Mutating a nanobody against TIM50

The target is the FCP1 homology domain of mitochondrial import inner membrane translocase subunit TIM50, from Cryptococcus neoformans var. neoformans serotype D.

Target sequence: PHQRPYTLCIDLEGLLVHSSWDRTHGWRTAKRPGVDYFLGYLSQFYEIVLFSSQPLYTAAPIAEKIDPYQAFMPYRLFRESTRSVKGKVVKDISFLNRDPSKVIVLDVNPEHVALQPENGIVLQPWNGSPGDKGLVDMIPFLESI

Starting nanobody binder, numbered sequentially along the chain: QVQLVESGGGLVQPGGSLRLSCAASGFVFKINTMNWVRQPPGKGLEWVSDINPLNGKKTYADSVEGRFTIIRDNDKKMVYLQMTSLKTEDTAVYYCARGILTLYGSPSIRDLDYEGQGTQVTVSS

Computed backbone of the complex, before any changes:
């Protein structure tokens, strides 16, 4: 069958969205510029796995809004799938049952990738700026892999 | 299984040249920073050079800038260190090392992983 050779694990908060508290409106979540194109385009090259350190009940509604038909991110992992190592939350990719030489973890917290730093790319968390190009600028690099 | 295998060291006179090689396997080479680090006799590890996979930017320790060049070949999964104008102070075991790619501007992100046995460079008249 047709399979993508690489798995791309992606973070949620700080990478794809920015959540903030506003006195008037409460919690608000904004999509990072280019996220729809990022997911749609890269899903042609990667098996995309959402891997968030947030609990399922917090992150799943946000993921559903971003990818409502699970077309681009069919696999979704949350805090419940993370591991505690030395008191820190870690995304252990050995549980994915994938060739570790073909897994990339795109995250905003280097502690999350501490067990397999060779699989990690750590970006600066998005702060909600509407002019941000951090996600879009990664597309050519990820496509070339 | 992650492997880094260094080679190309040897005995050379001051002013001479050597090219070190590092063969990498077992990881996604293209997304990792690659580094050269050296251990002079009786001393601790000293960072020499790195190359960023995202933009190709090369950086060097002050002591080697202008004399050493780091080169990465993603297709062959190789890293090289071209050394020229060698000095006795360059005598050391040289290791290639892998580092996480981060876009933070923090020195603490340079925690490096060493996997190989290194290659000896001796600069002696």

All structures and outcomes below are computed predictions that have not been verified by measurement.

What happens to affinity for the target when Leu101 to Phe is introduced into the binder? Predicted affinity falls. Leu101 rests against the target's Ile121 and Phe141, and its backbone hydrogen-bonds to that of target Val122. With Phe there, the model cannot place the binder reliably, so there are no new contacts to compare. A rigid aromatic ring may suit this hydrophobic spot less well than leucine does. The starting design is retained.

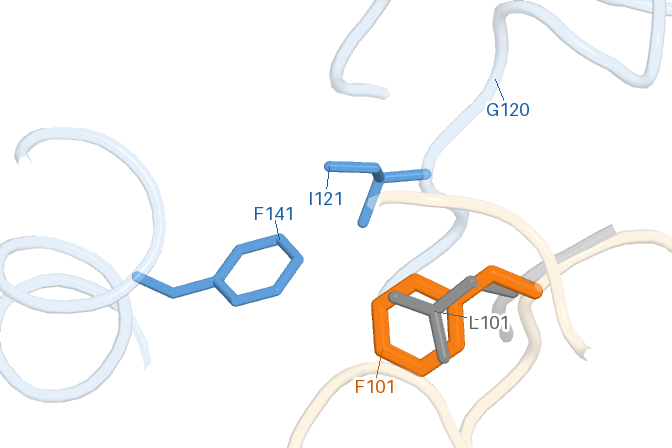
Binder Leu101 to Phe beside target Gly120, Ile121 and Phe141, with the old side chain in gray, the new one in orange and target residues in blue. Here and below, any dashes link polar atoms that lie close in one sampled model; only those that persist from model to model count as bonds in the text.

What does the binder mutation Thr102 to Arg do to affinity? It is predicted to raise it greatly. Thr102 only grazes target Val122, whereas Arg102 lies against it, although binder Tyr104 loses its contact with target Pro110. Arginine has a long hydrocarbon stem, which probably covers nonpolar surface that threonine cannot reach. This variant becomes the best design so far.

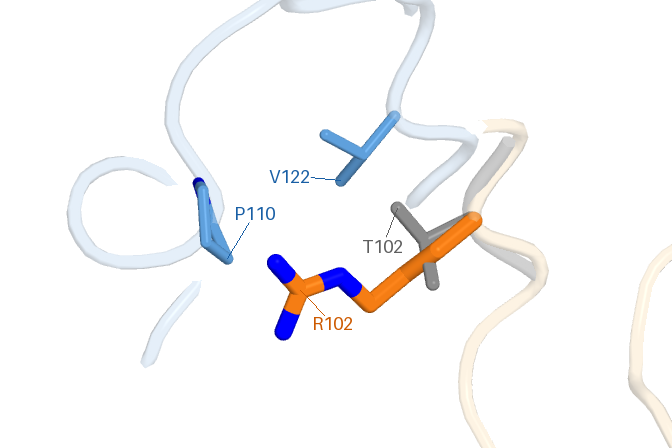
Binder Thr102 to Arg, with target Pro110 and Val122.

Would you expect Leu101 to Phe to help the binder engage the target now that Arg102 is present? No, it is predicted to hinder engagement severely. Leucine's fit against target Ile121 and Phe141 again gives way to an uncertain binding arrangement. The improved neighbour does not rescue this mutation, and Leu101 stays.

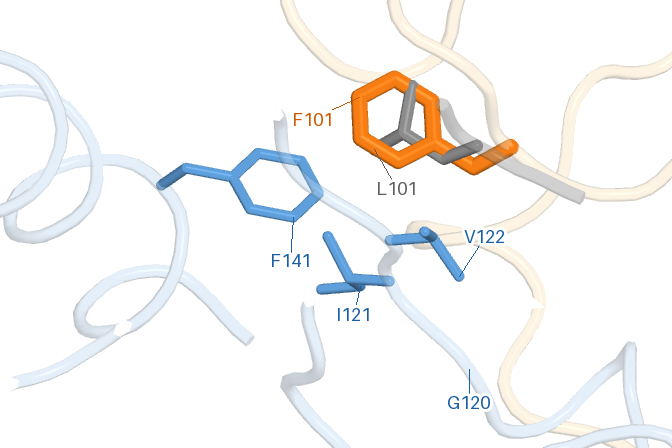
Binder Leu101 to Phe, with target Gly120, Ile121, Val122 and Phe141.

What is the binding outcome of changing binder Pro107 to Leu? A predicted improvement. Neither residue makes lasting contact with the target, but binder Arg102 now reaches target Pro110. Proline restricts the backbone, so replacing it may let the loop settle more favorably, an indirect effect that the contacts cannot confirm. Leu107 is carried forward with Arg102.

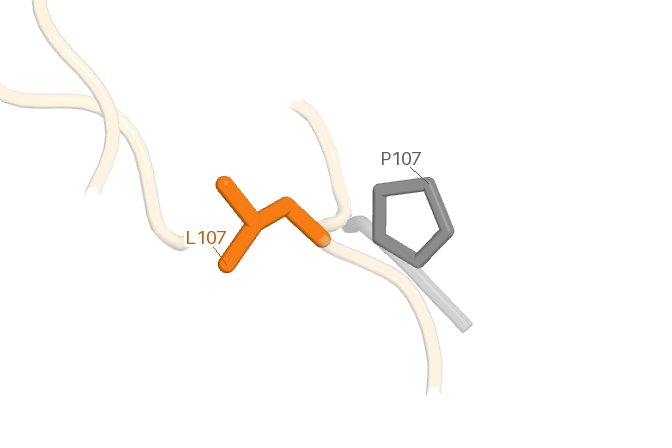
Binder Pro107 to Leu, with no target residue near enough to be drawn.

How does Arg102 to Ile affect the binder's recognition of the target? Modelled recognition suffers. In the best design so far Arg102 leans on target Pro110, while Ile102 sits against target Val122 instead. Binder Val2 and Asn32 also stop packing against target Glu118, although binder Leu54 picks up target Met138. Isoleucine, like the original threonine, is shorter and branches near the backbone, which suggests that arginine's reach, flexibility or charge matters here. Arg102 is kept.

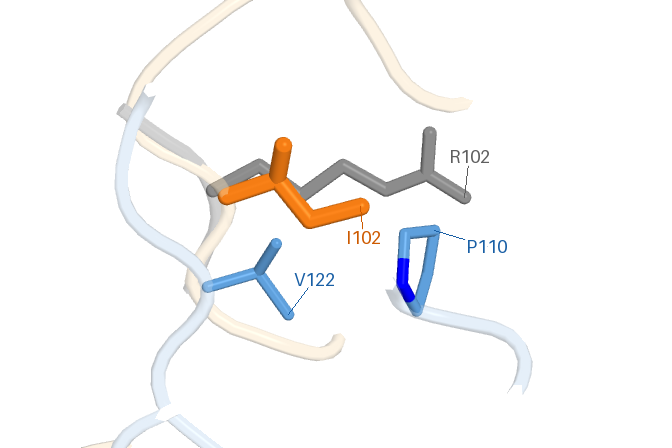
Binder Arg102 to Ile, with target Pro110 and Val122.

What happens to affinity when the binder carries Tyr104 to Asn? Computed affinity falls sharply. Tyr104 hydrogen-bonds to the backbone of target Val108 and spreads across target Val122, Leu123, Gln124 and Pro125. The Asn variant yields no dependable model of the complex. Asparagine can form hydrogen bonds too, but it presumably lacks the length and broad ring needed to serve both roles. Tyr104 remains.

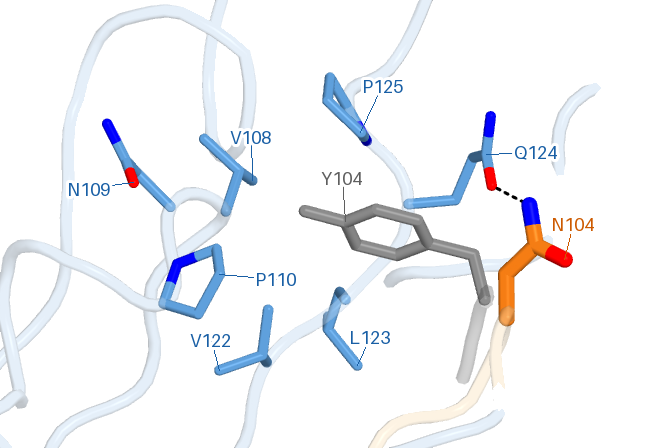
Binder Tyr104 to Asn, with target Val108 through Pro110 and Val122 through Pro125.

What does changing binder Leu101 to Thr do to affinity? It greatly reduces it in the prediction. Thr101 preserves the backbone hydrogen bond with target Val122 but gives up leucine's packing against target Ile121 and Phe141. Target Glu118 also loses its salt bridge with binder Arg98 and its contacts with binder Val2 and Phe27. New contacts from binder Lys30 and Leu54 do not compensate. Backbone pairing alone seems insufficient when the side chain is small and polar, and the mutation is dropped.

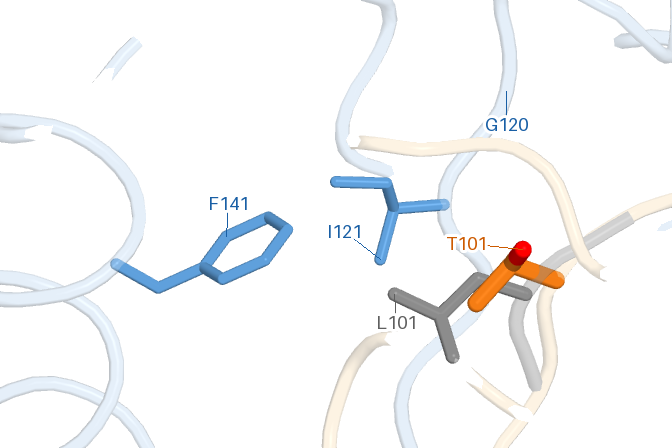
Binder Leu101 to Thr, with target Gly120, Ile121 and Phe141.

Would you expect Gly26 to Asn together with Asp113 to Thr to help the binder engage the target? Yes, the pair is predicted to help. Binder position 26 only brushes target Ser101 before and after, while binder position 113 loses a faint contact with target Pro117. Elsewhere, binder Leu54 gains contact with target Met138. These small shifts do not clearly explain the gain, and neither mutation can be credited alone. Both join the best design so far.

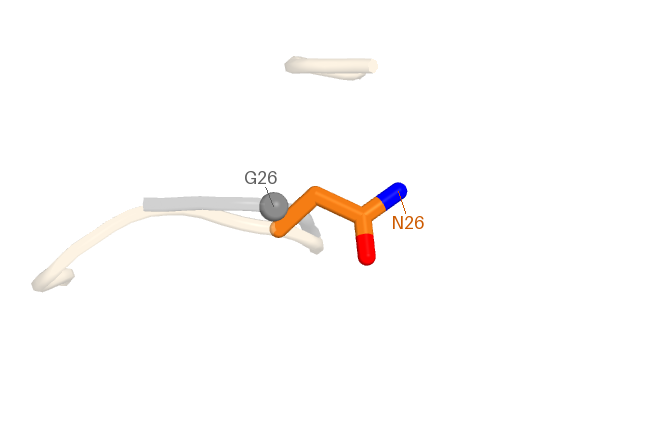
Binder Gly26 to Asn, with no target residue close enough to appear.

What is the binding outcome of Val28 to Ile in the binder? A slight predicted improvement. Val28 touches target Ser101 and Ile104. Ile28 keeps Ser101 and trades Ile104 for target Tyr6 and Lys102. The extra carbon may let it fill this patch a little better while remaining hydrophobic. Ile28 is carried forward.

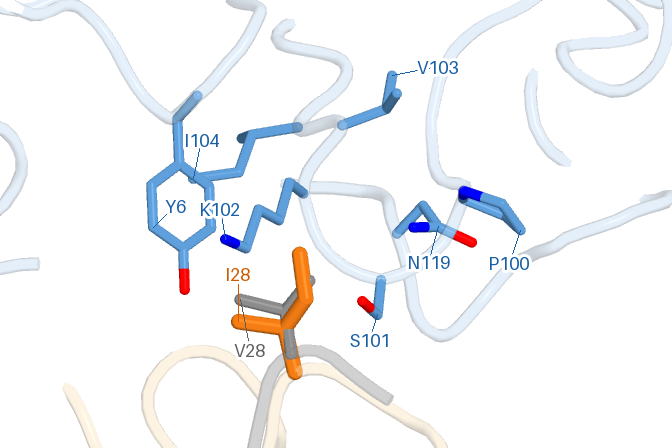
Binder Val28 to Ile, with target residues including Tyr6, Ser101, Lys102 and Ile104.

How do Ile100 to Gln and Leu101 to Phe together affect the binder's recognition of the target? Predicted recognition suffers badly. Ile100 covers target Pro117, Gly120 and Val122. Gln100 loses Gly120 but adds a hydrogen bond to the backbone of Pro117. Phe101 keeps all of leucine's partners here, so the ring can be accommodated, and binder Tyr104 gains packing against target Val108. The contacts do not account for so large a loss. Partly burying a polar amide may be costly, and Phe101 has already fared poorly alone, but their shares cannot be separated. Neither is kept.

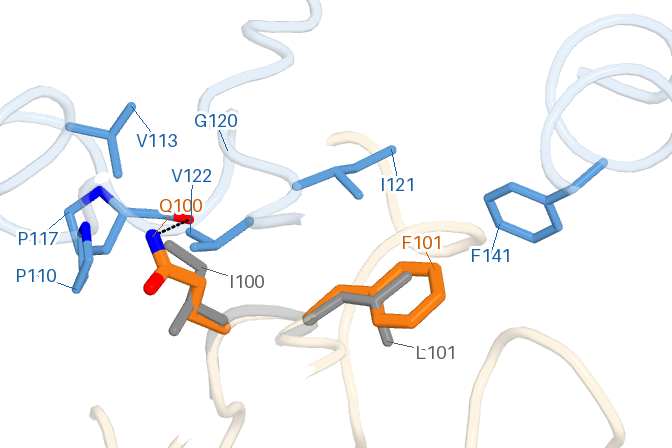
Binder Ile100 to Gln and Leu101 to Phe, with target residues including Pro117, Gly120, Ile121, Val122 and Phe141.

What happens to affinity when Arg98 to Lys and Leu101 to Ile are introduced into the binder? Predicted affinity falls steeply. Arg98 forms a salt bridge with target Glu118, and Leu101 nestles against target Ile121 and Phe141, but the variant has no trustworthy placement on the target. Lysine keeps the charge and isoleucine the hydrophobicity, so side-chain shape probably matters at one or both positions. The best design so far is unchanged.

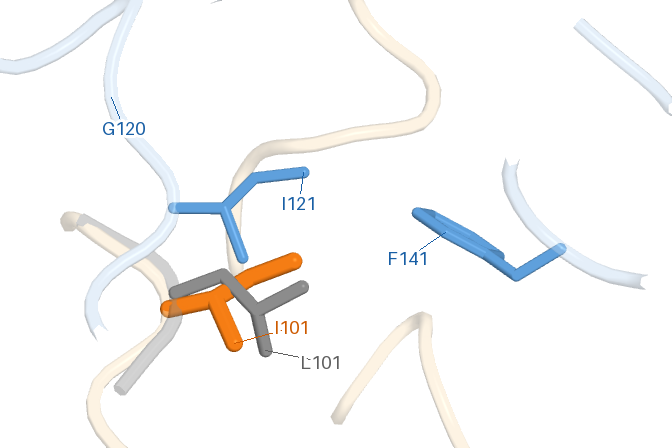
Binder Leu101 to Ile, with target Gly120, Ile121 and Phe141.

What does the binder mutation Ile28 to Asp do to affinity? It is expected to reduce it drastically. Ile28 lies against target Tyr6, Ser101 and Lys102, whereas with Asp28 no convincing complex emerges. Valine and isoleucine both serve here, so the likely difficulty is stripping water from a charged group where a nonpolar one fits, even with a target lysine nearby. Ile28 stays.

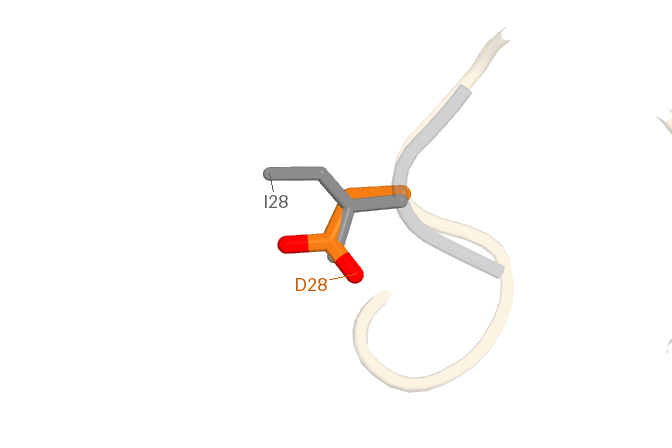
Binder Ile28 to Asp, with the old binder laid onto the new pose and no target residue near enough to be drawn.

Would you expect Ile31 to Phe to help the binder engage the target? No, modelled engagement is much weaker. Ile31 sits among target Ile104, Asn119, Ile121 and Phe141. Phe31 exchanges Asn119 and Ile121 for target Leu142 and Ile145. Binder Phe27 and Asn32 lose packing against target Glu118, and binder Ile28 leaves target Ser101. New hydrogen bonds, from binder Leu101 to target Gly120 and binder Thr113 to target Glu118, do not make up the difference. The larger ring appears to shift its neighbours out of place, and Ile31 is retained.

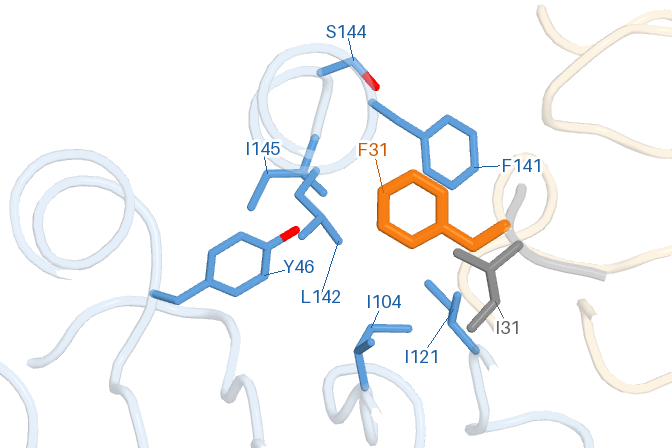
Binder Ile31 to Phe, with target residues including Ile104, Ile121, Phe141, Leu142 and Ile145.

What is the binding outcome of changing binder Ile100 to Phe? A large predicted reduction. Phe100 still meets target Pro117 and Val122, but it swaps target Gly120 for Pro110. Binder Tyr104 loses both its hydrogen bond to target Val108 and its contact with Val122, and binder Phe27 parts from target Glu118, although binder Lys30 gains a hydrogen bond to target Ser144. The added bulk may disturb the seating of the loop. Ile100 stays.

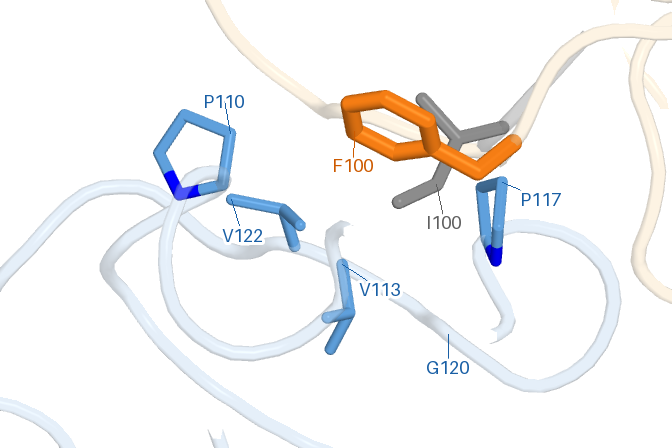
Binder Ile100 to Phe, with target Pro110, Val113, Pro117, Gly120 and Val122.

The best design overall carries Gly26 to Asn, Val28 to Ile, Thr102 to Arg, Pro107 to Leu and Asp113 to Thr. It is predicted to bind far better than the starting design, and its interface is modelled with confidence.

Final sequence: QVQLVESGGGLVQPGGSLRLSCAASNFIFKINTMNWVRQPPGKGLEWVSDINPLNGKKTYADSVEGRFTIIRDNDKKMVYLQMTSLKTEDTAVYYCARGILRLYGSLSIRDLTYEGQGTQVTVSS

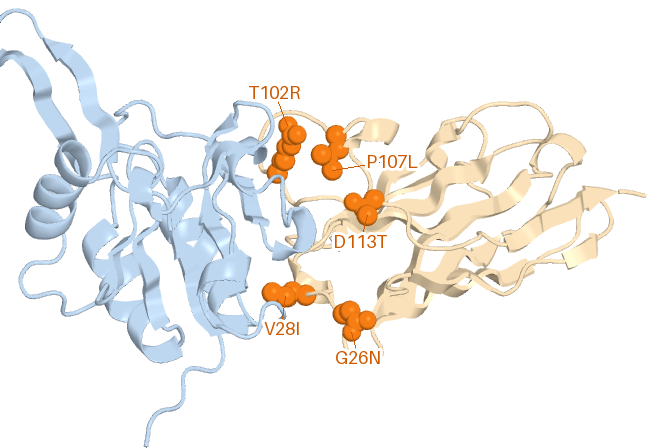
The whole final complex, with the target in pale blue, the binder in pale orange and side chains that differ from the start as orange spheres.

The predictions favor a binder whose Leu101 and Leu103 pair their backbones with the target strand at Val122, surrounded by closely fitting side chains. They prefer leucine at binder position 101 against target Ile121 and Phe141, isoleucine at 31 on the same hydrophobic patch, and isoleucine at 100 over target Pro117 and Gly120. Binder Tyr104 supplies a broad ring and a hydrogen bond to target Val108, while binder Phe27, Asn32 and Arg98 gather around target Glu118.

Around this core, the predictions favor a long arginine at binder position 102, a branched nonpolar residue at 28, leucine over proline at 107, and Asn26 with Thr113 as a pair. They disfavor phenylalanine at 31, 100 or 101, small polar residues at 101 or 104, and a negative charge at 28. Even the conservative pairing of Lys98 with Ile101 is best avoided.